The target is a peroxiredoxin from Bacteroidota.

Its sequence: MGGKAPNFTLNNVLGNPVSLRDIKQKYLLIDFWASWCRPCRRENKNLVNVYKKYKNKGFSIVSISLDEYSKKEDWIKAIKSDGLAWTQLSDLKGMESPVALLYRVAKLPQNFLVDADGIIIAKDLYETDLEKYLEKILYPQK

The starting nanobody, numbered sequentially along the chain rather than by an antibody scheme: QVQLVESGGGLVQAEGSLRLSCLVSGDTFSSGALGWYRQAPGKQREFVARIYPDGGTSYADSVRGRFTISKDNSKKTLYLQMGSLQPEDTAVYYCRLFGSGNYWGQGTQVTVSS

Every structure here is computed, and every verdict on binding is a prediction from a modeled interface, not a measurement.

## Mutant 1: A33L and G56D

We begin with two mutations, A33L in CDR1 and G56D in CDR2. The nanobody's Ala33 rests against the target's Trp36, while Gly56 only grazes the target's Lys71.

Predicted binding is stronger, and this mutant becomes the incumbent, the design to beat. Leu33 keeps the contact with Trp36 and also reaches the target's Met95, and Asp56 forms a salt bridge with Lys71. Elsewhere, the binder's Tyr37 and Arg50 stop nestling against the target's Glu96 and Met95, respectively. Fuller hydrophobic contact and a new charge pair are both plausible gains, but we cannot divide the credit.

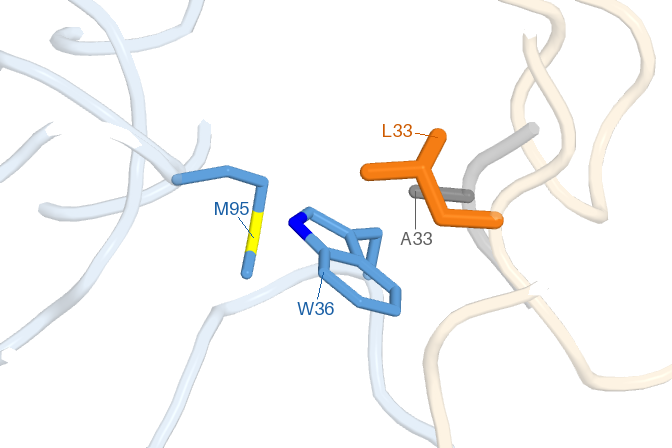
A33L beside the target's Trp36 and Met95, with the old side chain in gray, the new one in orange and target residues in blue. Only one of the repeated predictions is pictured each time, with dashes for its possible hydrogen bonds; a bond that most other predictions lack is treated as absent in the text.

## Mutant 2: L33F

Next, L33F puts an aromatic ring where the binder's leucine lies against the target's Trp36 and Met95.

This mutant is predicted to bind far worse, so we keep Leu33. The modeling finds no dependable placement for the nanobody, which leaves no new contacts to inspect. Phenylalanine is still hydrophobic, so the likely trouble is shape: a broad, rigid ring may not fit where leucine does.

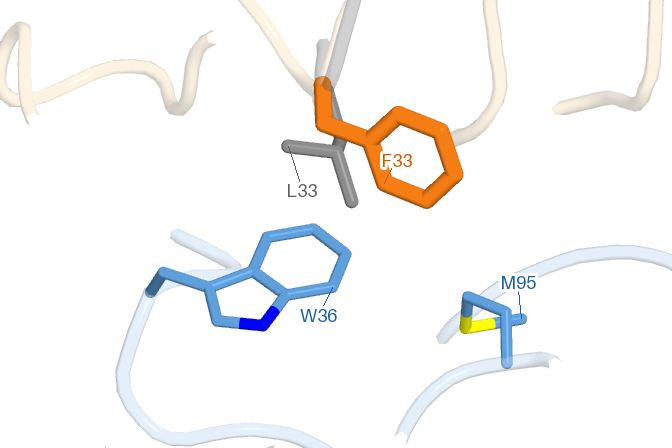
L33F, shown with the target's Trp36 and Met95.

## Mutant 3: G99S and S100W

Now we move to CDR3 with G99S and S100W. The binder's Gly99 makes a backbone-to-backbone hydrogen bond with the target's Leu108, and Ser100 just brushes the target's Lys107 and Leu108.

The result is a much poorer predicted binder, and the incumbent stays. No convincing complex emerges. A bulky tryptophan might crowd the loop away from its backbone partner, or serine's hydroxyl might suit position 99 badly. The pair does not tell us which.

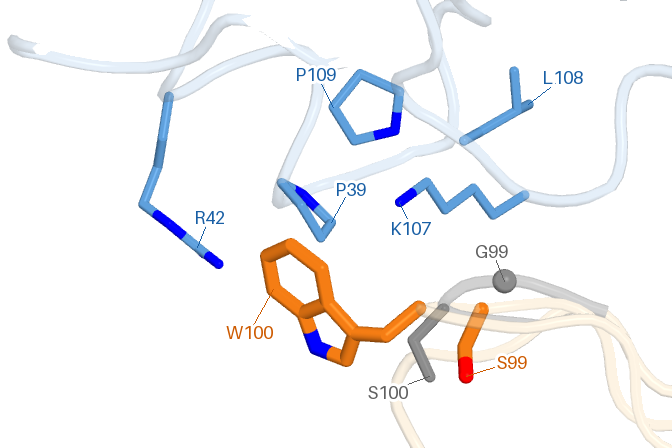
G99S and S100W, with the target's Pro39, Arg42, Lys107, Leu108 and Pro109.

## Mutant 4: L33Y and N102F

Here L33Y comes with the CDR3 mutation N102F. Leu33 touches the target's Trp36 and Met95, and the backbone of Asn102 hydrogen-bonds to that of the target's Ala106.

Predicted binding is far weaker, and neither mutation is kept. Again the binding geometry is uncertain. Since phenylalanine alone fared badly at position 33, the similar ring of tyrosine could be enough to explain this, and we learn little about Phe102.

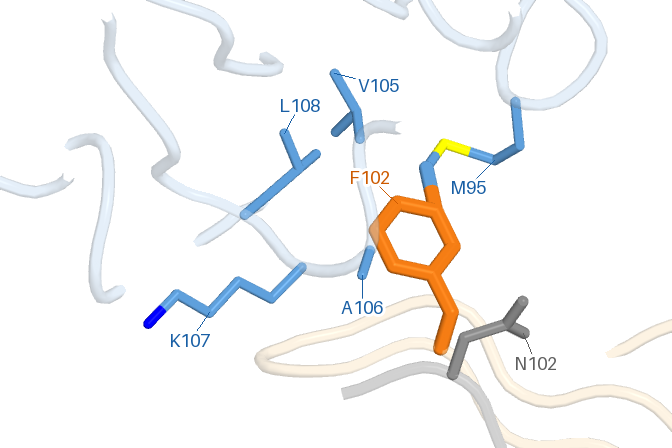
N102F, with the target's Met95, Val105, Ala106, Lys107 and Leu108.

## Mutant 5: G99L

Consider G99L on its own. The binder's glycine has no side chain to offer, and meets the target through its backbone hydrogen bond to Leu108.

This one is predicted to bind far better and takes over as the incumbent. Leu99 preserves the backbone bond and adds contact with the target's Trp36 and Pro39. The binder's Asp56 also ends up near the target's like-charged Asp74, but any cost is evidently outweighed. The likely gain comes from covering nonpolar surface that glycine left bare. We also learn that this position has room for a side chain, so losing glycine is unlikely in itself to explain mutant 3.

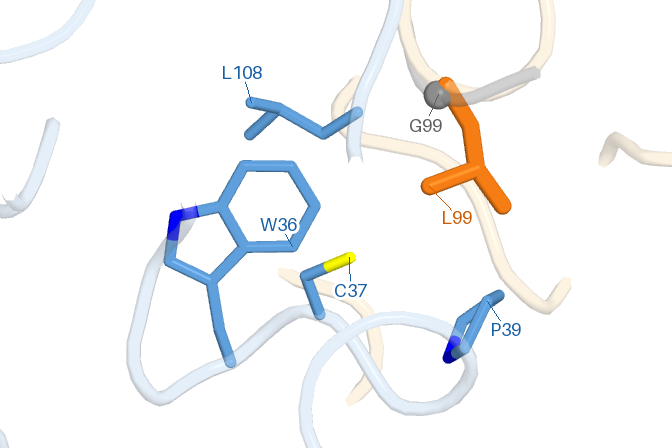
G99L among the target's Trp36, Cys37, Pro39 and Leu108.

## Mutant 6: R50K and N102V

This mutant combines R50K in CDR2 with N102V. The binder's Arg50 forms salt bridges with the target's Glu68 and Glu96, while Asn102 has its backbone bond to Ala106.

It is a poorer predicted binder, so both mutations are dropped. Lys50 holds on to Glu68 but loses Glu96, and Val102 only skims Ala106. The binder's Phe98 gains contact with Trp36, but Leu33 leaves Met95, and hydrogen bonds from the binder's Tyr37 to Glu96 and Ser58 to Glu68 disappear. Arginine's broad guanidinium group probably spans the glutamates in a way lysine cannot, although the lost backbone bond at 102 may matter too.

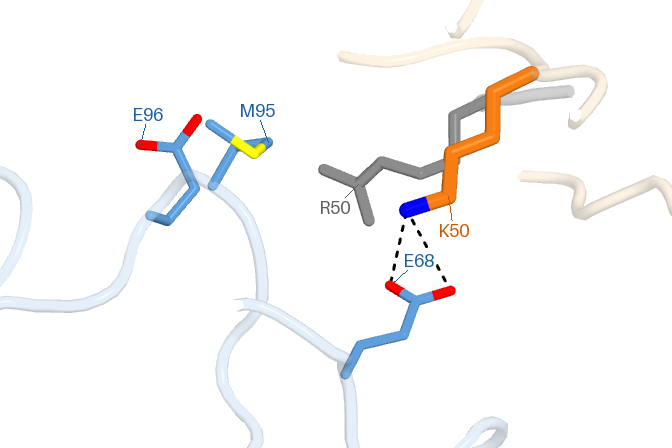
R50K, with the target's Glu68, Met95 and Glu96.

## Mutant 7: L99E

With L99E, we replace the binder's leucine that contacts Trp36 and Pro39 and bonds through its backbone to Leu108.

Predicted binding becomes much weaker, and Leu99 remains. There is no reliable model of the bound state. Glutamate could in principle make the same backbone bond, so the side chain is the suspect: a carboxylate would give up favorable contact with water to sit against a nonpolar patch.

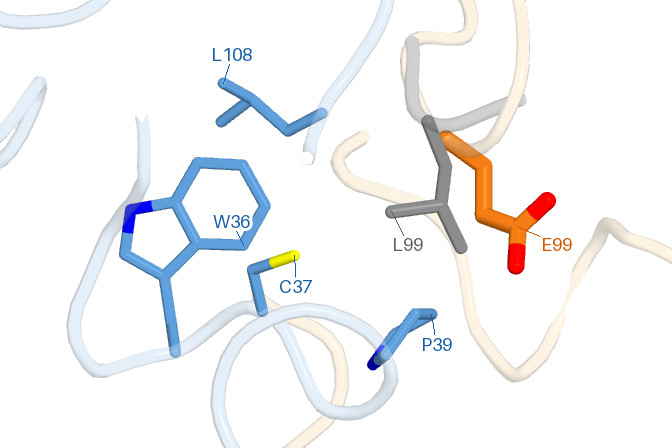
L99E, with the target's Trp36, Cys37, Pro39 and Leu108.

## Mutant 8: Y52K and L99R

Y52K in CDR2 and L99R each introduce a positive charge. The binder's Tyr52 lies against the target's Trp36, Glu68 and Lys71, and hydrogen-bonds to Glu68. Leu99 still contacts Trp36, Pro39 and Leu108.

The pair is predicted to bind far worse, leaving the incumbent in place. The nanobody has no well-defined position on the target. Arg99 may share glutamate's difficulty with nonpolar surroundings, while Lys52 gives up the ring and could be repelled by Lys71. Either might be responsible.

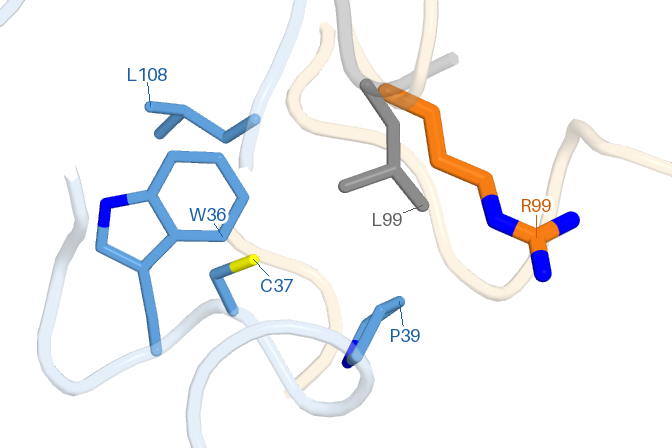
L99R laid onto the earlier design's pose, with the target's Trp36, Cys37, Pro39 and Leu108.

## Mutant 9: S31D and N102D

Now we add aspartates, with S31D in CDR1 and N102D in CDR3. The binder's Ser31 has no consistent contact with the target, and Asn102 makes its backbone bond to Ala106.

We get a better predicted binder, and both mutations carry forward in the new incumbent. Asp31 forms a salt bridge with the target's Arg38, and Asp102, close to asparagine in shape, retains the backbone bond. The new charge pair is the most visible explanation, but neither mutation is tested alone.

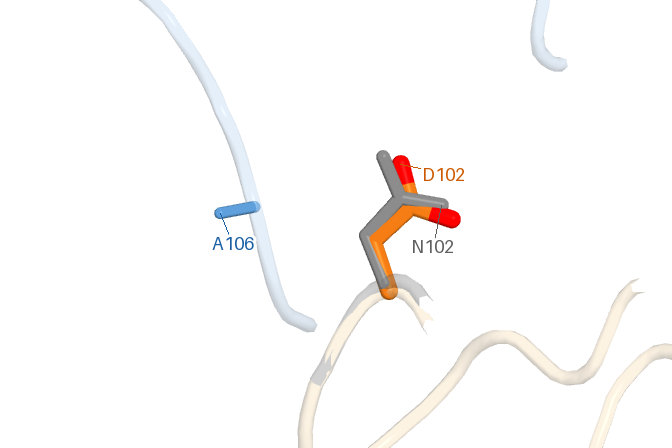
N102D next to the target's Ala106.

## Mutant 10: F98I and D102Q

Both F98I and D102Q fall in CDR3. The binder's Phe98 sits against the target's Met95, Ala106, Lys107 and Leu108, and Asp102 pairs its backbone with Ala106.

Predicted binding is far weaker, so the incumbent stands. The modeling does not settle on a complex. Isoleucine is smaller and branches near the backbone, so it may fail to cover the surface that the ring does. A contribution from Gln102 cannot be excluded.

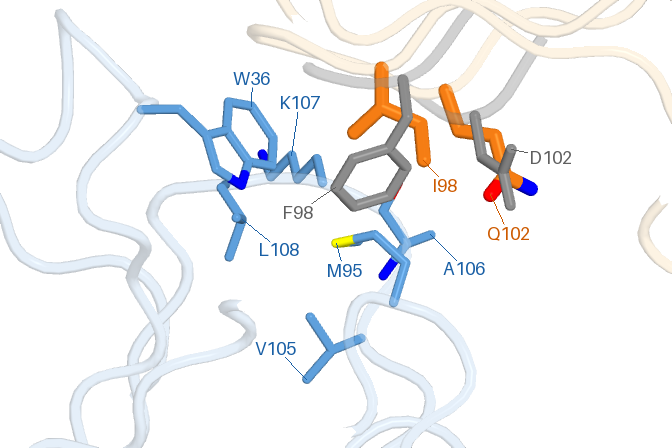
F98I and D102Q, with the target's Trp36, Met95, Val105, Ala106, Lys107 and Leu108.

## Mutant 11: D56Y

We return to CDR2 for D56Y. The binder's Asp56 now leans on the target's Lys71 as well as forming a salt bridge with it, and lies close to the negative Asp74.

This mutant is predicted to bind much worse and is set aside. We have no trustworthy arrangement to examine. Tyrosine would relieve any repulsion from Asp74, but it sacrifices the salt bridge and adds bulk, which seems a poor trade.

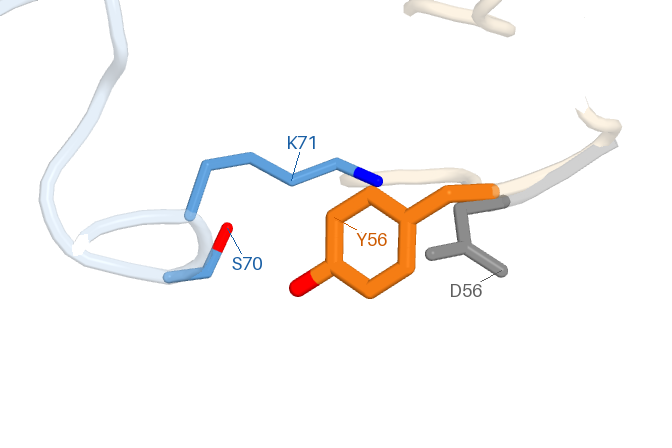
D56Y laid onto the earlier design's pose, with the target's Ser70 and Lys71.

## Mutant 12: L33V and D56P

L33V shortens the binder side chain that touches Trp36 and Met95, and D56P replaces the salt-bridge partner of the target's Lys71.

The combination is a far poorer predicted binder, and we keep neither mutation. Val33 contacts Trp36 but no longer reaches Met95, and Pro56 makes only glancing contact with Lys71. A salt bridge between the binder's Arg96 and the target's Glu96 appears, without making up the difference. In effect, the contacts gained in mutant 1 are undone, which probably explains the loss. Proline may also strain the loop.

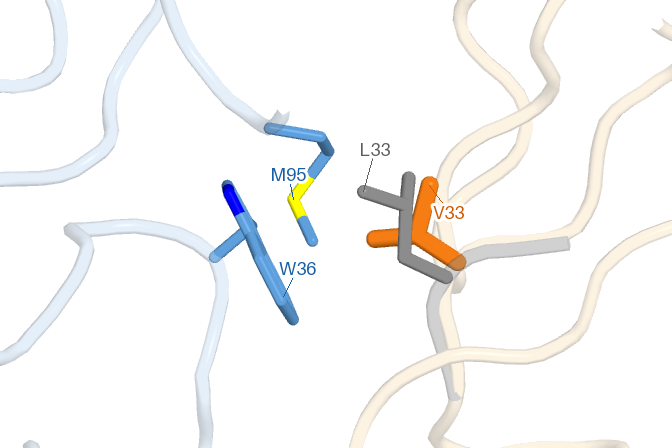
L33V, with the target's Trp36 and Met95.

## Mutant 13: Y52W

Y52W exchanges one aromatic for another, where the binder's tyrosine meets Trp36, Glu68 and Lys71 and hydrogen-bonds to Glu68.

Predicted binding is much weaker, and Tyr52 stays. No credible bound structure results. Tryptophan is larger and lacks the hydroxyl, so we can infer that being aromatic is not enough here. Size and the placement of the polar group probably both matter.

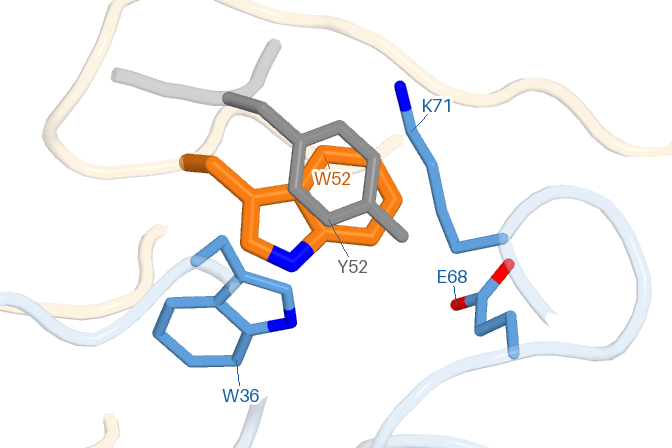
Y52W among the target's Trp36, Glu68 and Lys71.

## Mutant 14: Y52D and L99G

This time Y52D is paired with L99G. Tyr52 has the contacts we just saw, and in the incumbent Leu99 touches the target's Pro39 and keeps its backbone bond to Leu108.

The mutant is predicted to bind far worse, so the incumbent is unchanged. Asp52 still touches Trp36 and forms a salt bridge with Lys71, but loses Glu68. The binder's Asp54 switches its salt bridge from Lys71 to the target's Arg38. Gly99 retains the backbone bond but loses Pro39. Reversing the large predicted gain of mutant 5 could explain much of this, and the new charge pairs do not compensate.

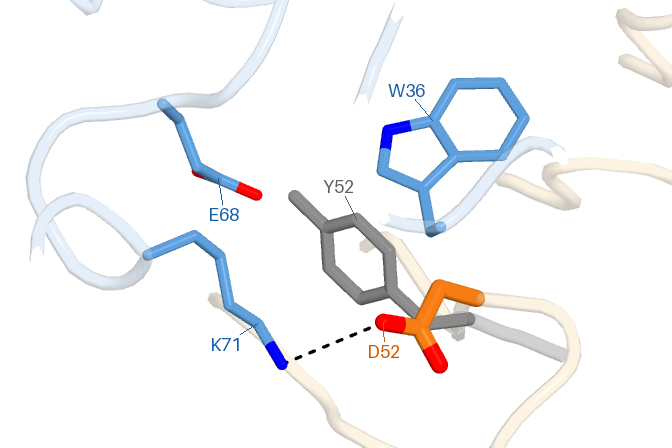
Y52D, with the target's Trp36, Glu68 and Lys71.

## Mutant 15: D56V

D56V puts a small hydrophobic side chain in place of the binder's aspartate, which pairs with Lys71 and lies near Asp74.

Once more we have a much poorer predicted binder, and Asp56 is retained. Where the nanobody sits is unresolved. Valine is far smaller than tyrosine, so bulk alone is an unlikely explanation for both. The shared loss is the negative charge, though valine's branching may also suit this once-glycine position badly.

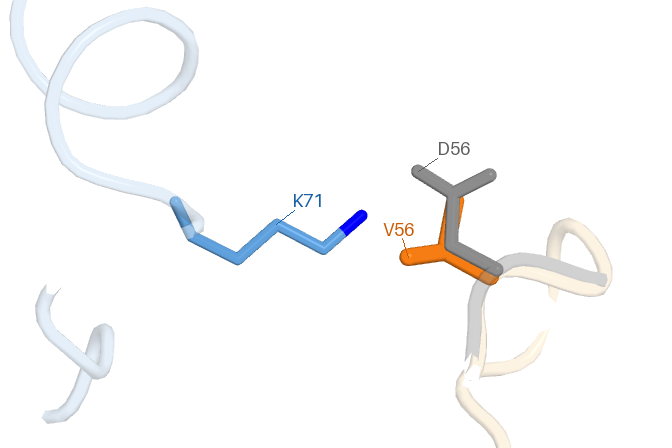
D56V laid onto the earlier design's pose, beside the target's Lys71.

## What the target wants

The best design is mutant 9, carrying S31D, A33L, G56D, G99L and N102D. It is predicted to bind far better than the starting nanobody, and its interface is modeled with confidence.

Its sequence: QVQLVESGGGLVQAEGSLRLSCLVSGDTFSDGLLGWYRQAPGKQREFVARIYPDGDTSYADSVRGRFTISKDNSKKTLYLQMGSLQPEDTAVYYCRLFLSGDYWGQGTQVTVSS

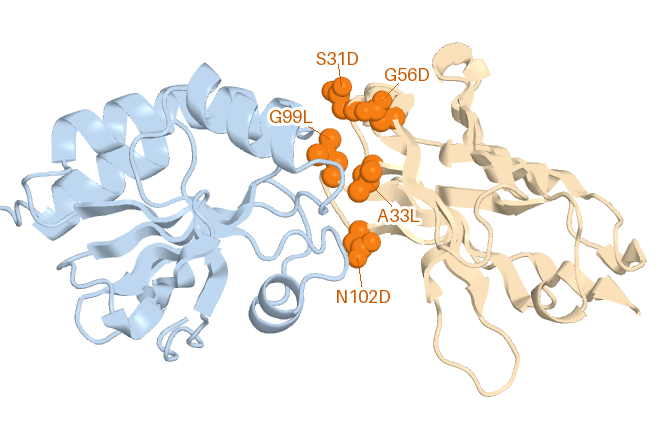
The final complex, with the target in pale blue, the binder in pale orange and side chains that differ from the start as orange spheres.

The predictions favor closely fitted hydrophobic side chains on the target's nonpolar surface. That means leucine at binder position 33, against Trp36 and Met95, and leucine at 99, against Pro39, the clearest gain from a single mutation. They also favor keeping Phe98 over Met95 and Ala106 to Leu108, although it is never varied alone. Backbone hydrogen bonds from 99 to Leu108 and from 102 to Ala106 hold CDR3 alongside, with aspartate or asparagine compatible at 102.

Around these contacts, the predictions favor complementary charges: the binder's Asp31 facing Arg38, Asp54 and Asp56 facing Lys71, and Arg50 spanning Glu68 and Glu96. The binder's Tyr52 links the nonpolar and charged regions by touching Trp36 and hydrogen-bonding to Glu68, and the framework's Tyr37 adds a hydrogen bond to Glu96.

They argue against aromatic rings at 33, a charge or a return to glycine at 99, replacing Tyr52 even with another aromatic, and trading Asp56 for a hydrophobic residue, despite the like charge nearby.